User: What do the target and the starting design look like, and how do they sit together?

The target, a DUF5655 domain-containing protein from Bacillales: MKYSQREFSLELKELIKDTEQSFCAYNKVLLNEYGSIFTNINKKLVLELKKLGKDPFEPNFYSFVSVEIELDKITKVKIEVPIWKTKAYFKGIPLPQNIPGGQVFGKLITLEVAKDVMKEFIEDNSK

The starting antibody Fv: VH: QVQLTESGPGLVAPSQSLSITCTVSGFSLTNYRVHWVRQPPGKGLEWLVVIETDGDKYYNSALKSRLSISKDNSKSQVFLKMNSLQTDDTAMYYCARNLYMDYWGQGTTLTVSS VL: DIELTQSPATLSVTPGDSVSLSCRASQSVRFRLHWYQQKSHESPRLLIKYIEIDESGIPSRFSGSGSGTDFTLSINSVETEDFGMYFCQQHHSPENTFGGGTKLEIK

Modelled complex:
Amino acid sequence: MKYSQREFSLELKELIKDTEQSFCAYNKVLLNEYGSIFTNINKKLVLELKKLGKDPFEPNFYSFVSVEIELDKITKVKIEVPIWKTKAYFKGIPLPQNIPGGQVFGKLITLEVAKDVMKEFIEDNSK
Amino acid sequence: QVQLTESGPGLVAPSQSLSITCTVSGFSLTNYRVHWVRQPPGKGLEWLVVIETDGDKYYNSALKSRLSISKDNSKSQVFLKMNSLQTDDTAMYYCARNLYMDYWGQGTTLTVSS
Amino acid sequence: DIELTQSPATLSVTPGDSVSLSCRASQSVRFRLHWYQQKSHESPRLLIKYIEIDESGIPSRFSGSGSGTDFTLSINSVETEDFGMYFCQQHHSPENTFGGGTKLEIK
Repeated sequence: MKYSQREFSLELKELIKDTEQSFCAYNKVLLNEYGSIFTNINKKLVLELKKLGKDPFEPNFYSFVSVEIELDKITKVKIEVPIWKTKAYFKGIPLPQNIPGGQVFGKLITLEVAKDVMKEFIEDNSK
Repeated sequence: QVQLTESGPGLVAPSQSLSITCTVSGFSLTNYRVHWVRQPPGKGLEWLVVIETDGDKYYNSALKSRLSISKDNSKSQVFLKMNSLQTDDTAMYYCARNLYMDYWGQGTTLTVSS
Repeated sequence: DIELTQSPATLSVTPGDSVSLSCRASQSVRFRLHWYQQKSHESPRLLIKYIEIDESGIPSRFSGSGSGTDFTLSINSVETEDFGMYFCQQHHSPENTFGGGTKLEIK
């Protein structure tokens, strides 16, 4: 779901926060369901919510779930599932940072899609 | 650094067999599945076969009677064999790894011609 | 097997245009749909995995969307390096399949 800067409200900030918390809870569900399956094949499932940036309404903010499977001490497979990501634009052209007259846009992940992708990635690597 | 490299005979006569090898580095064949994919000149990609980490195999059903795949984990090599070659088997042959093919070899060309 | 139908077969555009490439599956592939770019004389390159997740190092102008049987690759403001072939691929069935491809070319 895409949001323009005029839609950056307290309600959207709470939706982003609620979505991130829902993924934290789901990480625990997936670890409980799949963790021992990986341990039984000498691998480790690691799920972590990560954030780059402090303010979700500033450009280049990025919150995501890292889904990692440690195959041995040095080898991992992983996927990053984005939750909320922002970018700066000027007249529709993406910029590395915001400038006067520019706008910030955000993209919020579809919660059910993201949860299903996490689960399918885990299942696809559980053999 | 992850790398896949295909090697094969280049030119083969009709009715003979193809043998090509994918040599991998930067990862273990015990941790990643490997696919073979071919591309006839000027055409799209055709998936051929996958070998799973545990040695299970799944084939393109239209080609299954002519294909075999094997690997040697200790040598980091995957082997493709295709029997009864015809001129329409002329293509670039790639190996690629993972569920979504995140790394590809550069390919090796096979020409089937008299 | 699961057939993937890509459309259009060819898309002629001017740099700066925004475009959408379609991939339709003969049956649901759930979320196991991936997109590749292939430039002339190169191996394919993974762009998007699991419908909408960008591969590391892929320009932000590429995005994926869709569900089940209908999928779209979007390119916002096409650049000259984007011309080439685009393929979708599914791994929902053990027998993987690719779409027939869409050629993105300069108008």

Model: All structures and binding changes here are computed predictions, with no measurement to confirm them. Numbering runs sequentially along each chain, and residues without a heavy-chain or light-chain label belong to the target.

Heavy-chain CDR-H1 lies against strand residues Leu71 and Val77. The light chain covers a helix carrying Val117, Glu120 and Asp124, with light-chain Phe31 and Tyr50 packing on it and light-chain Arg30 and Arg32 forming salt bridges.

User: What happens with leucine in place of heavy-chain Asn31 and isoleucine in place of heavy-chain Leu99?

Model: The asparagine, in CDR-H1, touches Leu71, and the old leucine, in CDR-H3, rests on Asp124. Predicted affinity is much higher, and this variant becomes the parent sequence. Heavy-chain Leu31 reaches Lys43, Leu71, Thr75 and Lys76, while heavy-chain Ile99 stays on Asp124. Broader nonpolar packing may help, but the two substitutions share the credit.

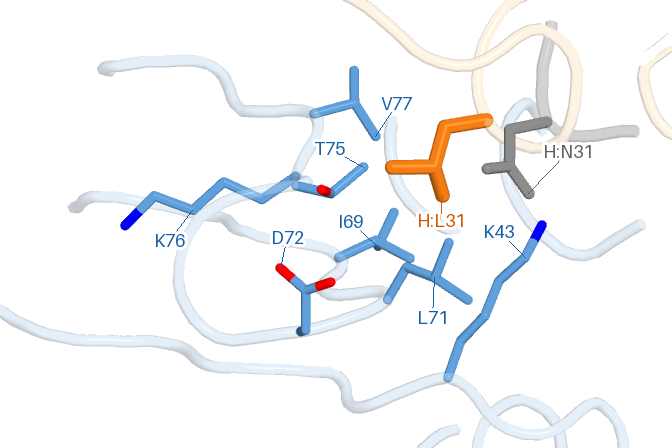
Leucine in place of heavy-chain Asn31 near Lys43, Leu71, Thr75 and Lys76, with the old side chain gray, the new one orange and target residues blue. Dashes in these pictures mark polar contacts in a single prediction; some don't hold up in repeat predictions, and the text doesn't count them.

User: And glycine in place of light-chain Arg32?

Model: This CDR-L1 arginine forms salt bridges with Glu120 and Asp124. Computed binding goes down sharply, and no reliable pose emerges. Glycine offers neither charge nor reach, which probably leaves the acidic helix without an important partner.

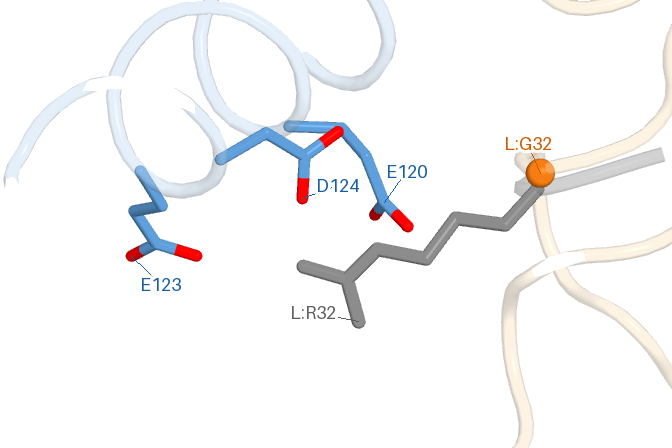
Glycine in place of light-chain Arg32, with Glu120, Glu123 and Asp124.

User: What about tyrosine in place of heavy-chain Leu31?

Model: The leucine touches Lys43, Leu71, Thr75 and Lys76. The variant ranks worse. Tyrosine keeps Leu71 and Thr75 and hydrogen-bonds to Asp72, but both lysine contacts go, as do hydrogen bonds from the adjacent heavy-chain residues. The ring may be too bulky for the loop to settle as before.

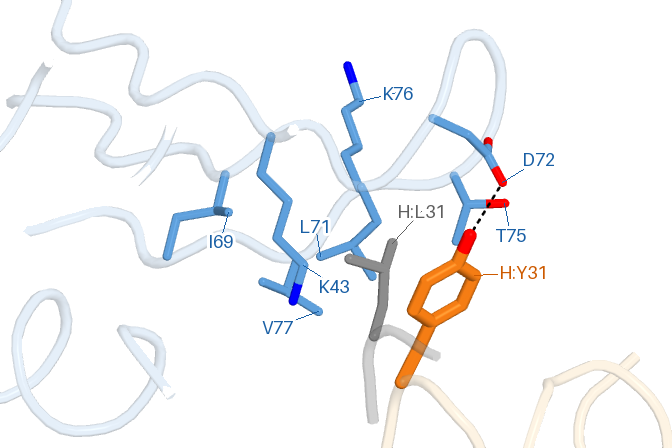
Tyrosine in place of heavy-chain Leu31, near Leu71, Asp72 and Thr75.

User: How does valine in place of heavy-chain Ile99 fare, with lysine in place of light-chain Arg32?

Model: The isoleucine lies on Asp124, and the arginine pairs with Glu120 and Asp124. The combination is predicted to be neutral, so the parent sequence stays. Valine only grazes Asp124, and lysine keeps just the Glu120 salt bridge. A long, positive side chain reaching Glu120 seems to be enough.

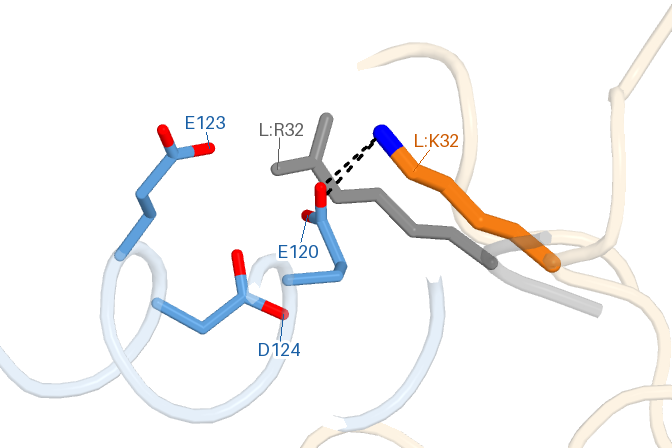
Lysine in place of light-chain Arg32, facing Glu120, Glu123 and Asp124.

User: Suppose there is asparagine in place of heavy-chain Leu31 and tyrosine in place of light-chain His92.

Model: The leucine has its patch around Leu71, while the CDR-L3 histidine makes no lasting target contact. Predicted affinity is lower. Asparagine touches Leu71 and hydrogen-bonds to Asp72 but loses the rest of the patch, and tyrosine finds no steady partner. Reduced packing is a plausible cause, though the tyrosine could act indirectly.

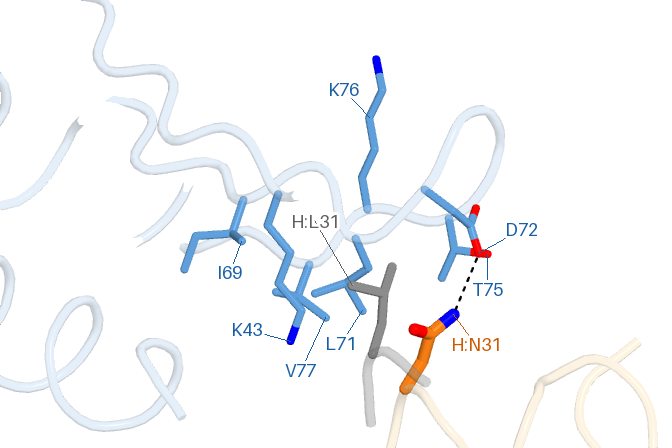
Asparagine in place of heavy-chain Leu31, near Leu71, Asp72 and Thr75.

User: What does phenylalanine in place of heavy-chain Tyr32 do?

Model: This CDR-H1 tyrosine packs against Val77 and hydrogen-bonds to the Lys76 backbone. The substitution is expected to enhance affinity and joins the parent sequence. Phenylalanine contacts Leu71, Thr75 and Val77, while heavy-chain Leu31 trades the lysines for Asp72. Without its hydroxyl, the ring probably settles more easily on this largely nonpolar surface.

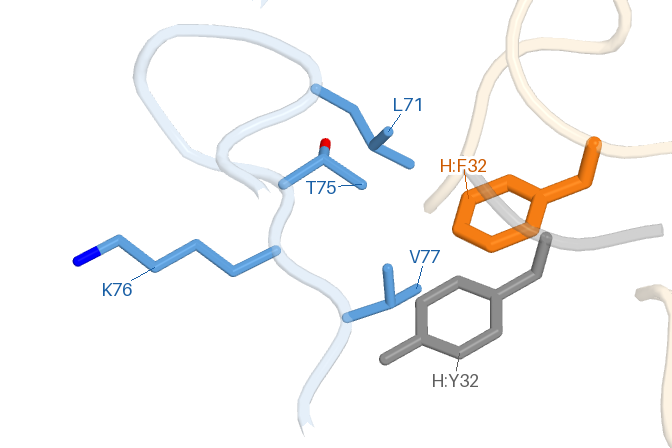
Phenylalanine in place of heavy-chain Tyr32, beside Leu71, Thr75, Lys76 and Val77.

User: And glutamine in place of light-chain Tyr50?

Model: The CDR-L2 tyrosine lies across Val117, Glu120, Phe121 and Asp124, hydrogen-bonding to the last. Computed binding goes down. Glutamine touches only Val117, with a hydrogen bond to its backbone, and apparently cannot replace the ring's broad coverage of the helix.

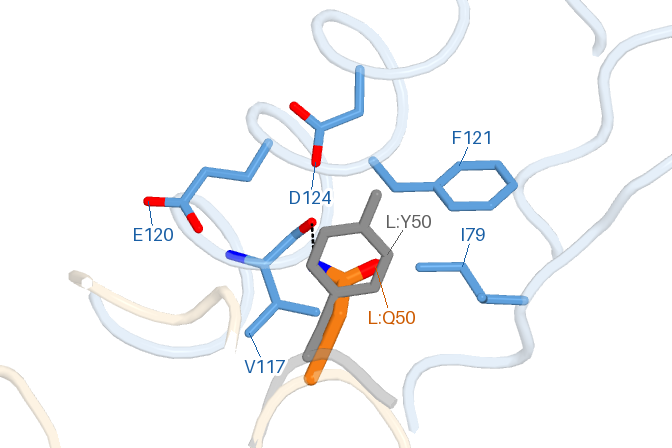
Glutamine in place of light-chain Tyr50, with Val117, Glu120, Phe121 and Asp124.

User: What about valine in place of heavy-chain Leu31, plus leucine in place of light-chain Ile53?

Model: The old leucine contacts Leu71, Asp72 and Thr75, and the CDR-L2 isoleucine contacts Ile79, Val81 and Val117. This pair is predicted to be deleterious. Valine touches Leu71, Thr75 and Lys76, but heavy-chain Phe32 loses Leu71 and Thr75, and light-chain Leu53 retains only Ile79. Both substitutions stay hydrophobic, so shape at either site may be responsible.

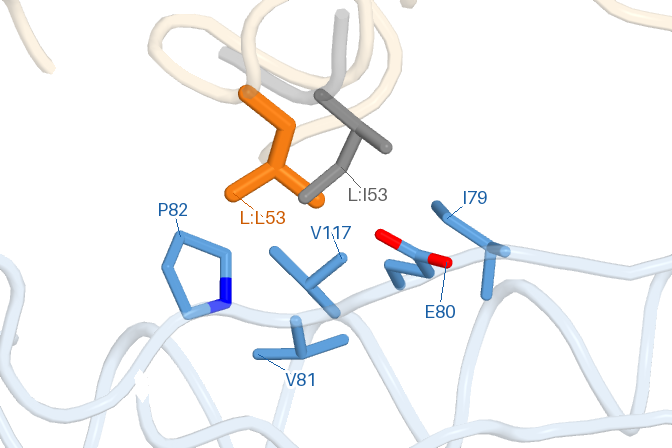
Leucine in place of light-chain Ile53, near Ile79, Val81 and Val117.

User: How about proline in place of light-chain Arg30 and threonine in place of light-chain Arg32?

Model: The first arginine pairs with Glu120, and the second now with Glu123 and Asp124. The variant ranks far worse and has no dependable pose. Removing two positive charges opposite an acidic helix is the likely cause, and proline may also distort the loop.

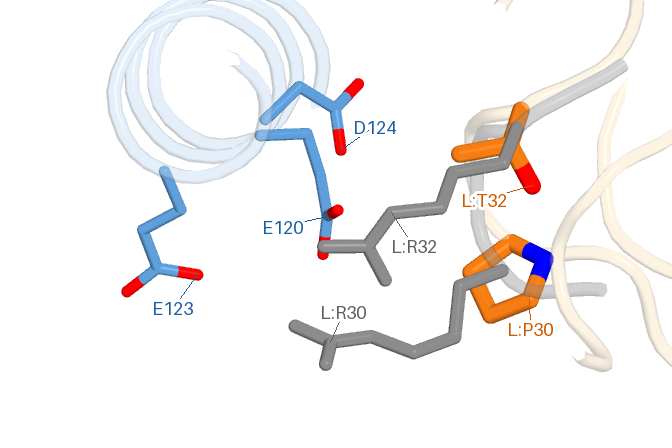
Proline in place of light-chain Arg30 and threonine in place of light-chain Arg32, with Glu120, Glu123 and Asp124.

User: What follows from leucine in place of light-chain Phe31 and proline in place of light-chain Tyr50?

Model: The phenylalanine covers Val113, Asp116, Val117 and Glu120, and the tyrosine spans Val117 to Asp124. Predicted affinity is far lower. The binder shifts, leucine misses Val113, and proline touches only Val117. Losing both rings probably strips too much packing from the helix, though their shares cannot be separated.

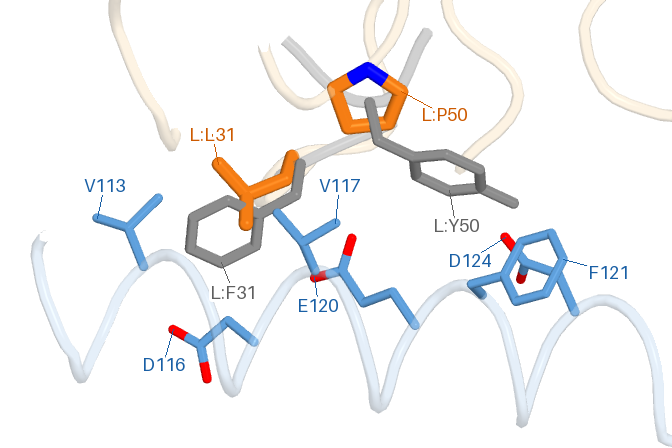
Leucine in place of light-chain Phe31 and proline in place of light-chain Tyr50, along Val113, Val117, Glu120 and Asp124.

User: And lysine in place of light-chain Phe31 with glutamate in place of light-chain Arg32?

Model: The ring sits on the helix around Val117, and the arginine pairs with Glu123 and Asp124. These substitutions are expected to reduce affinity greatly, and the model finds no trustworthy pose. Glutamate would face like charges, and lysine would put a charge beside the helix's valines; either could contribute.

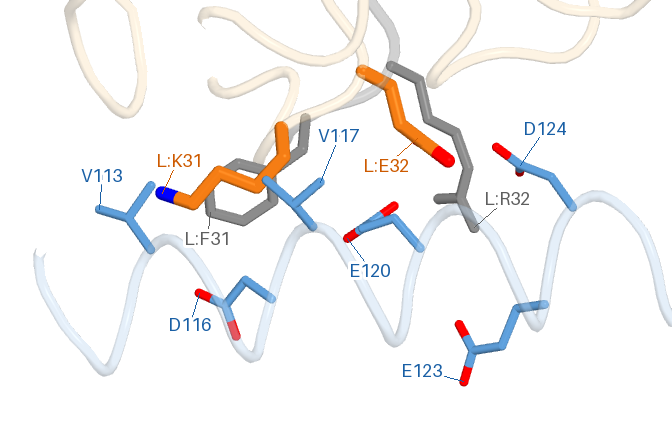
Lysine in place of light-chain Phe31 and glutamate in place of light-chain Arg32, with Val113, Val117, Glu120, Glu123 and Asp124.

User: What about glycine in place of heavy-chain Leu31?

Model: The leucine rests on Leu71, Asp72 and Thr75. Computed binding goes down steeply. Glycine just brushes Val77, and light-chain Arg32 stops packing against Asp124. Having no side chain probably removes the hold on Leu71 and may loosen the loop.

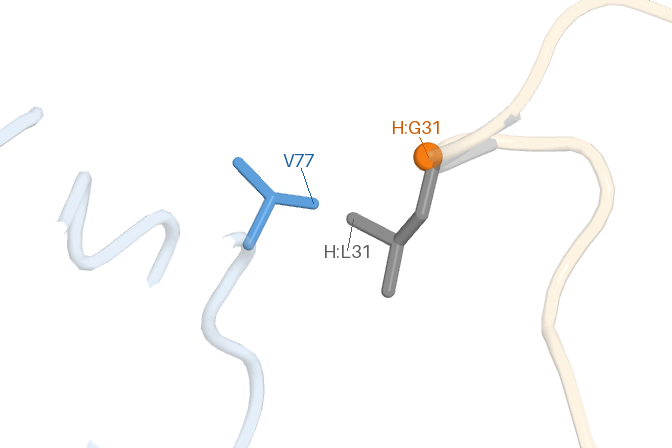
Glycine in place of heavy-chain Leu31 near Val77, with the old binder overlaid on the new pose.

User: How does glutamine in place of heavy-chain Leu31 do, with lysine in place of heavy-chain Ile99?

Model: The leucine touches Leu71, Asp72 and Thr75, and the isoleucine touches Asp124. The variant ranks about the same and is not carried forward. In a shifted pose, glutamine keeps Leu71 and Thr75, and lysine forms salt bridges with Glu120 and Asp124. These gains may be offset by heavy-chain Phe32 and Tyr100 losing packing.

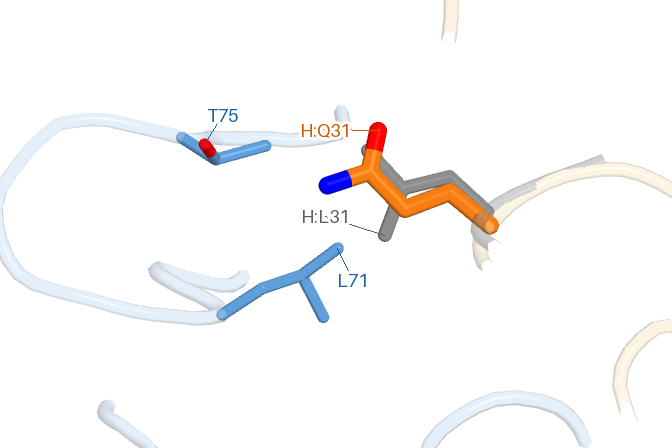
Glutamine in place of heavy-chain Leu31 near Leu71 and Thr75, with the old binder overlaid on the new pose.

User: And asparagine in place of heavy-chain Leu31, with histidine in place of heavy-chain Ile99?

Model: Again the leucine lies on the Leu71 patch and the isoleucine on Asp124. The pair is predicted to be beneficial and enters the parent sequence. Asparagine touches only Leu71, and histidine hardly reaches Glu120 and Asp124, so their own contacts do not explain the gain. The binder moves, however: heavy-chain Arg33 pairs with Asp124, light-chain Arg30 pairs with Asp116, and heavy-chain Tyr100 swaps Phe121 for Ile79. The new arrangement may be what helps.

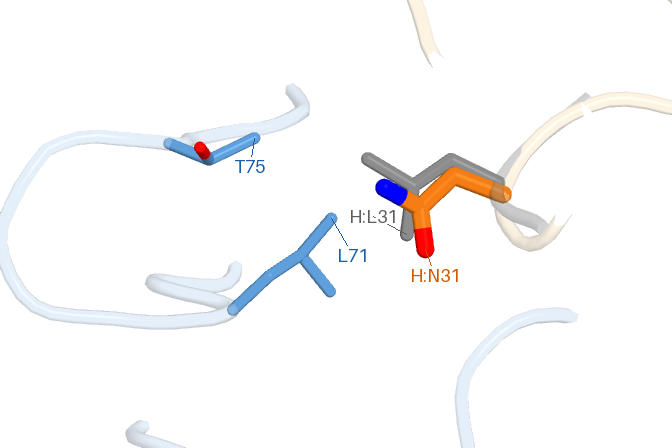
Asparagine in place of heavy-chain Leu31 near Leu71 and Thr75, with the old binder overlaid on the new pose.

User: What about isoleucine in place of light-chain Arg32?

Model: In this pose the arginine forms a salt bridge with Glu120. Predicted affinity is much lower. Isoleucine scarcely meets Glu120, and both the heavy-chain Arg33 salt bridge and the light-chain Tyr50 hydrogen bond disappear. Hydrophobic bulk seems unable to stand in for the charge.

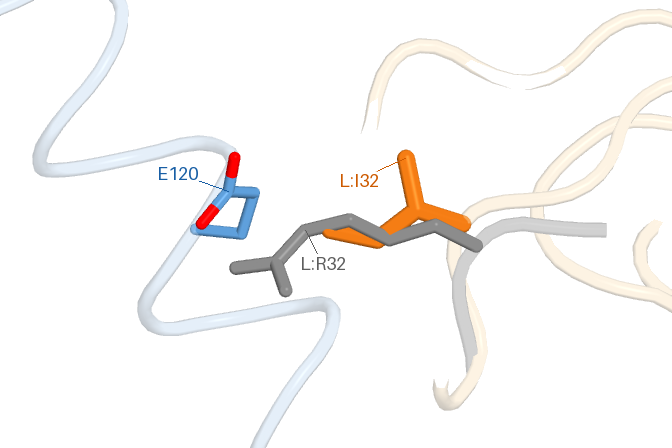
Isoleucine in place of light-chain Arg32, beside Glu120.

User: Which design comes out best overall?

Model: It is the one with phenylalanine in place of heavy-chain Tyr32 and histidine in place of the original heavy-chain Leu99, with heavy-chain Asn31 restored. It ranks far better than the start, and its interface is predicted with confidence.

Its sequence: VH: QVQLTESGPGLVAPSQSLSITCTVSGFSLTNFRVHWVRQPPGKGLEWLVVIETDGDKYYNSALKSRLSISKDNSKSQVFLKMNSLQTDDTAMYYCARNHYMDYWGQGTTLTVSS VL: DIELTQSPATLSVTPGDSVSLSCRASQSVRFRLHWYQQKSHESPRLLIKYIEIDESGIPSRFSGSGSGTDFTLSINSVETEDFGMYFCQQHHSPENTFGGGTKLEIK

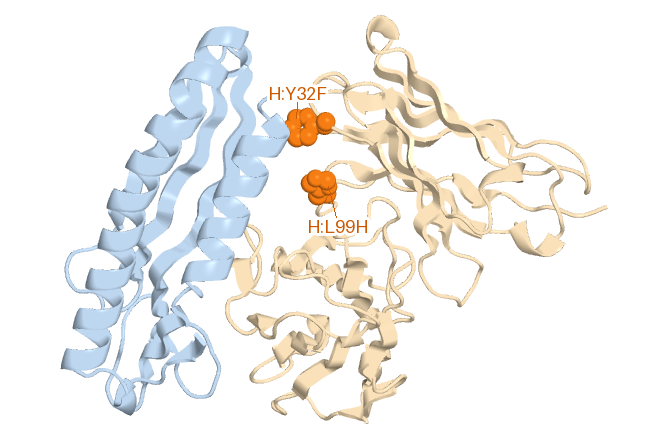
The whole final complex, with the target pale blue, the binder pale orange and side chains that differ from the start as orange spheres.

User: So what does this target want from a binder?

Model: The predictions favor positive charges along the acidic helix, above all a long one at light-chain position 32 facing Glu120, supported by light-chain Arg30 at Asp116 and heavy-chain Arg33 at Asp124. They also favor aromatic rings at light-chain positions 31 and 50 around Val117, though the evidence for the former comes only from paired substitutions. Light-chain Ile53 suits the neighboring hydrophobic surface.

On the strands, they favor phenylalanine at heavy-chain position 32 against Val77, and a medium-sized side chain at heavy-chain position 31 touching Leu71. Whether that is leucine or asparagine appears to depend on the pose and on heavy-chain position 99, where histidine accompanies asparagine in the best design.

They disfavor uncharged or acidic residues at light-chain position 32, loss of the light-chain rings, and glycine or tyrosine at heavy-chain position 31.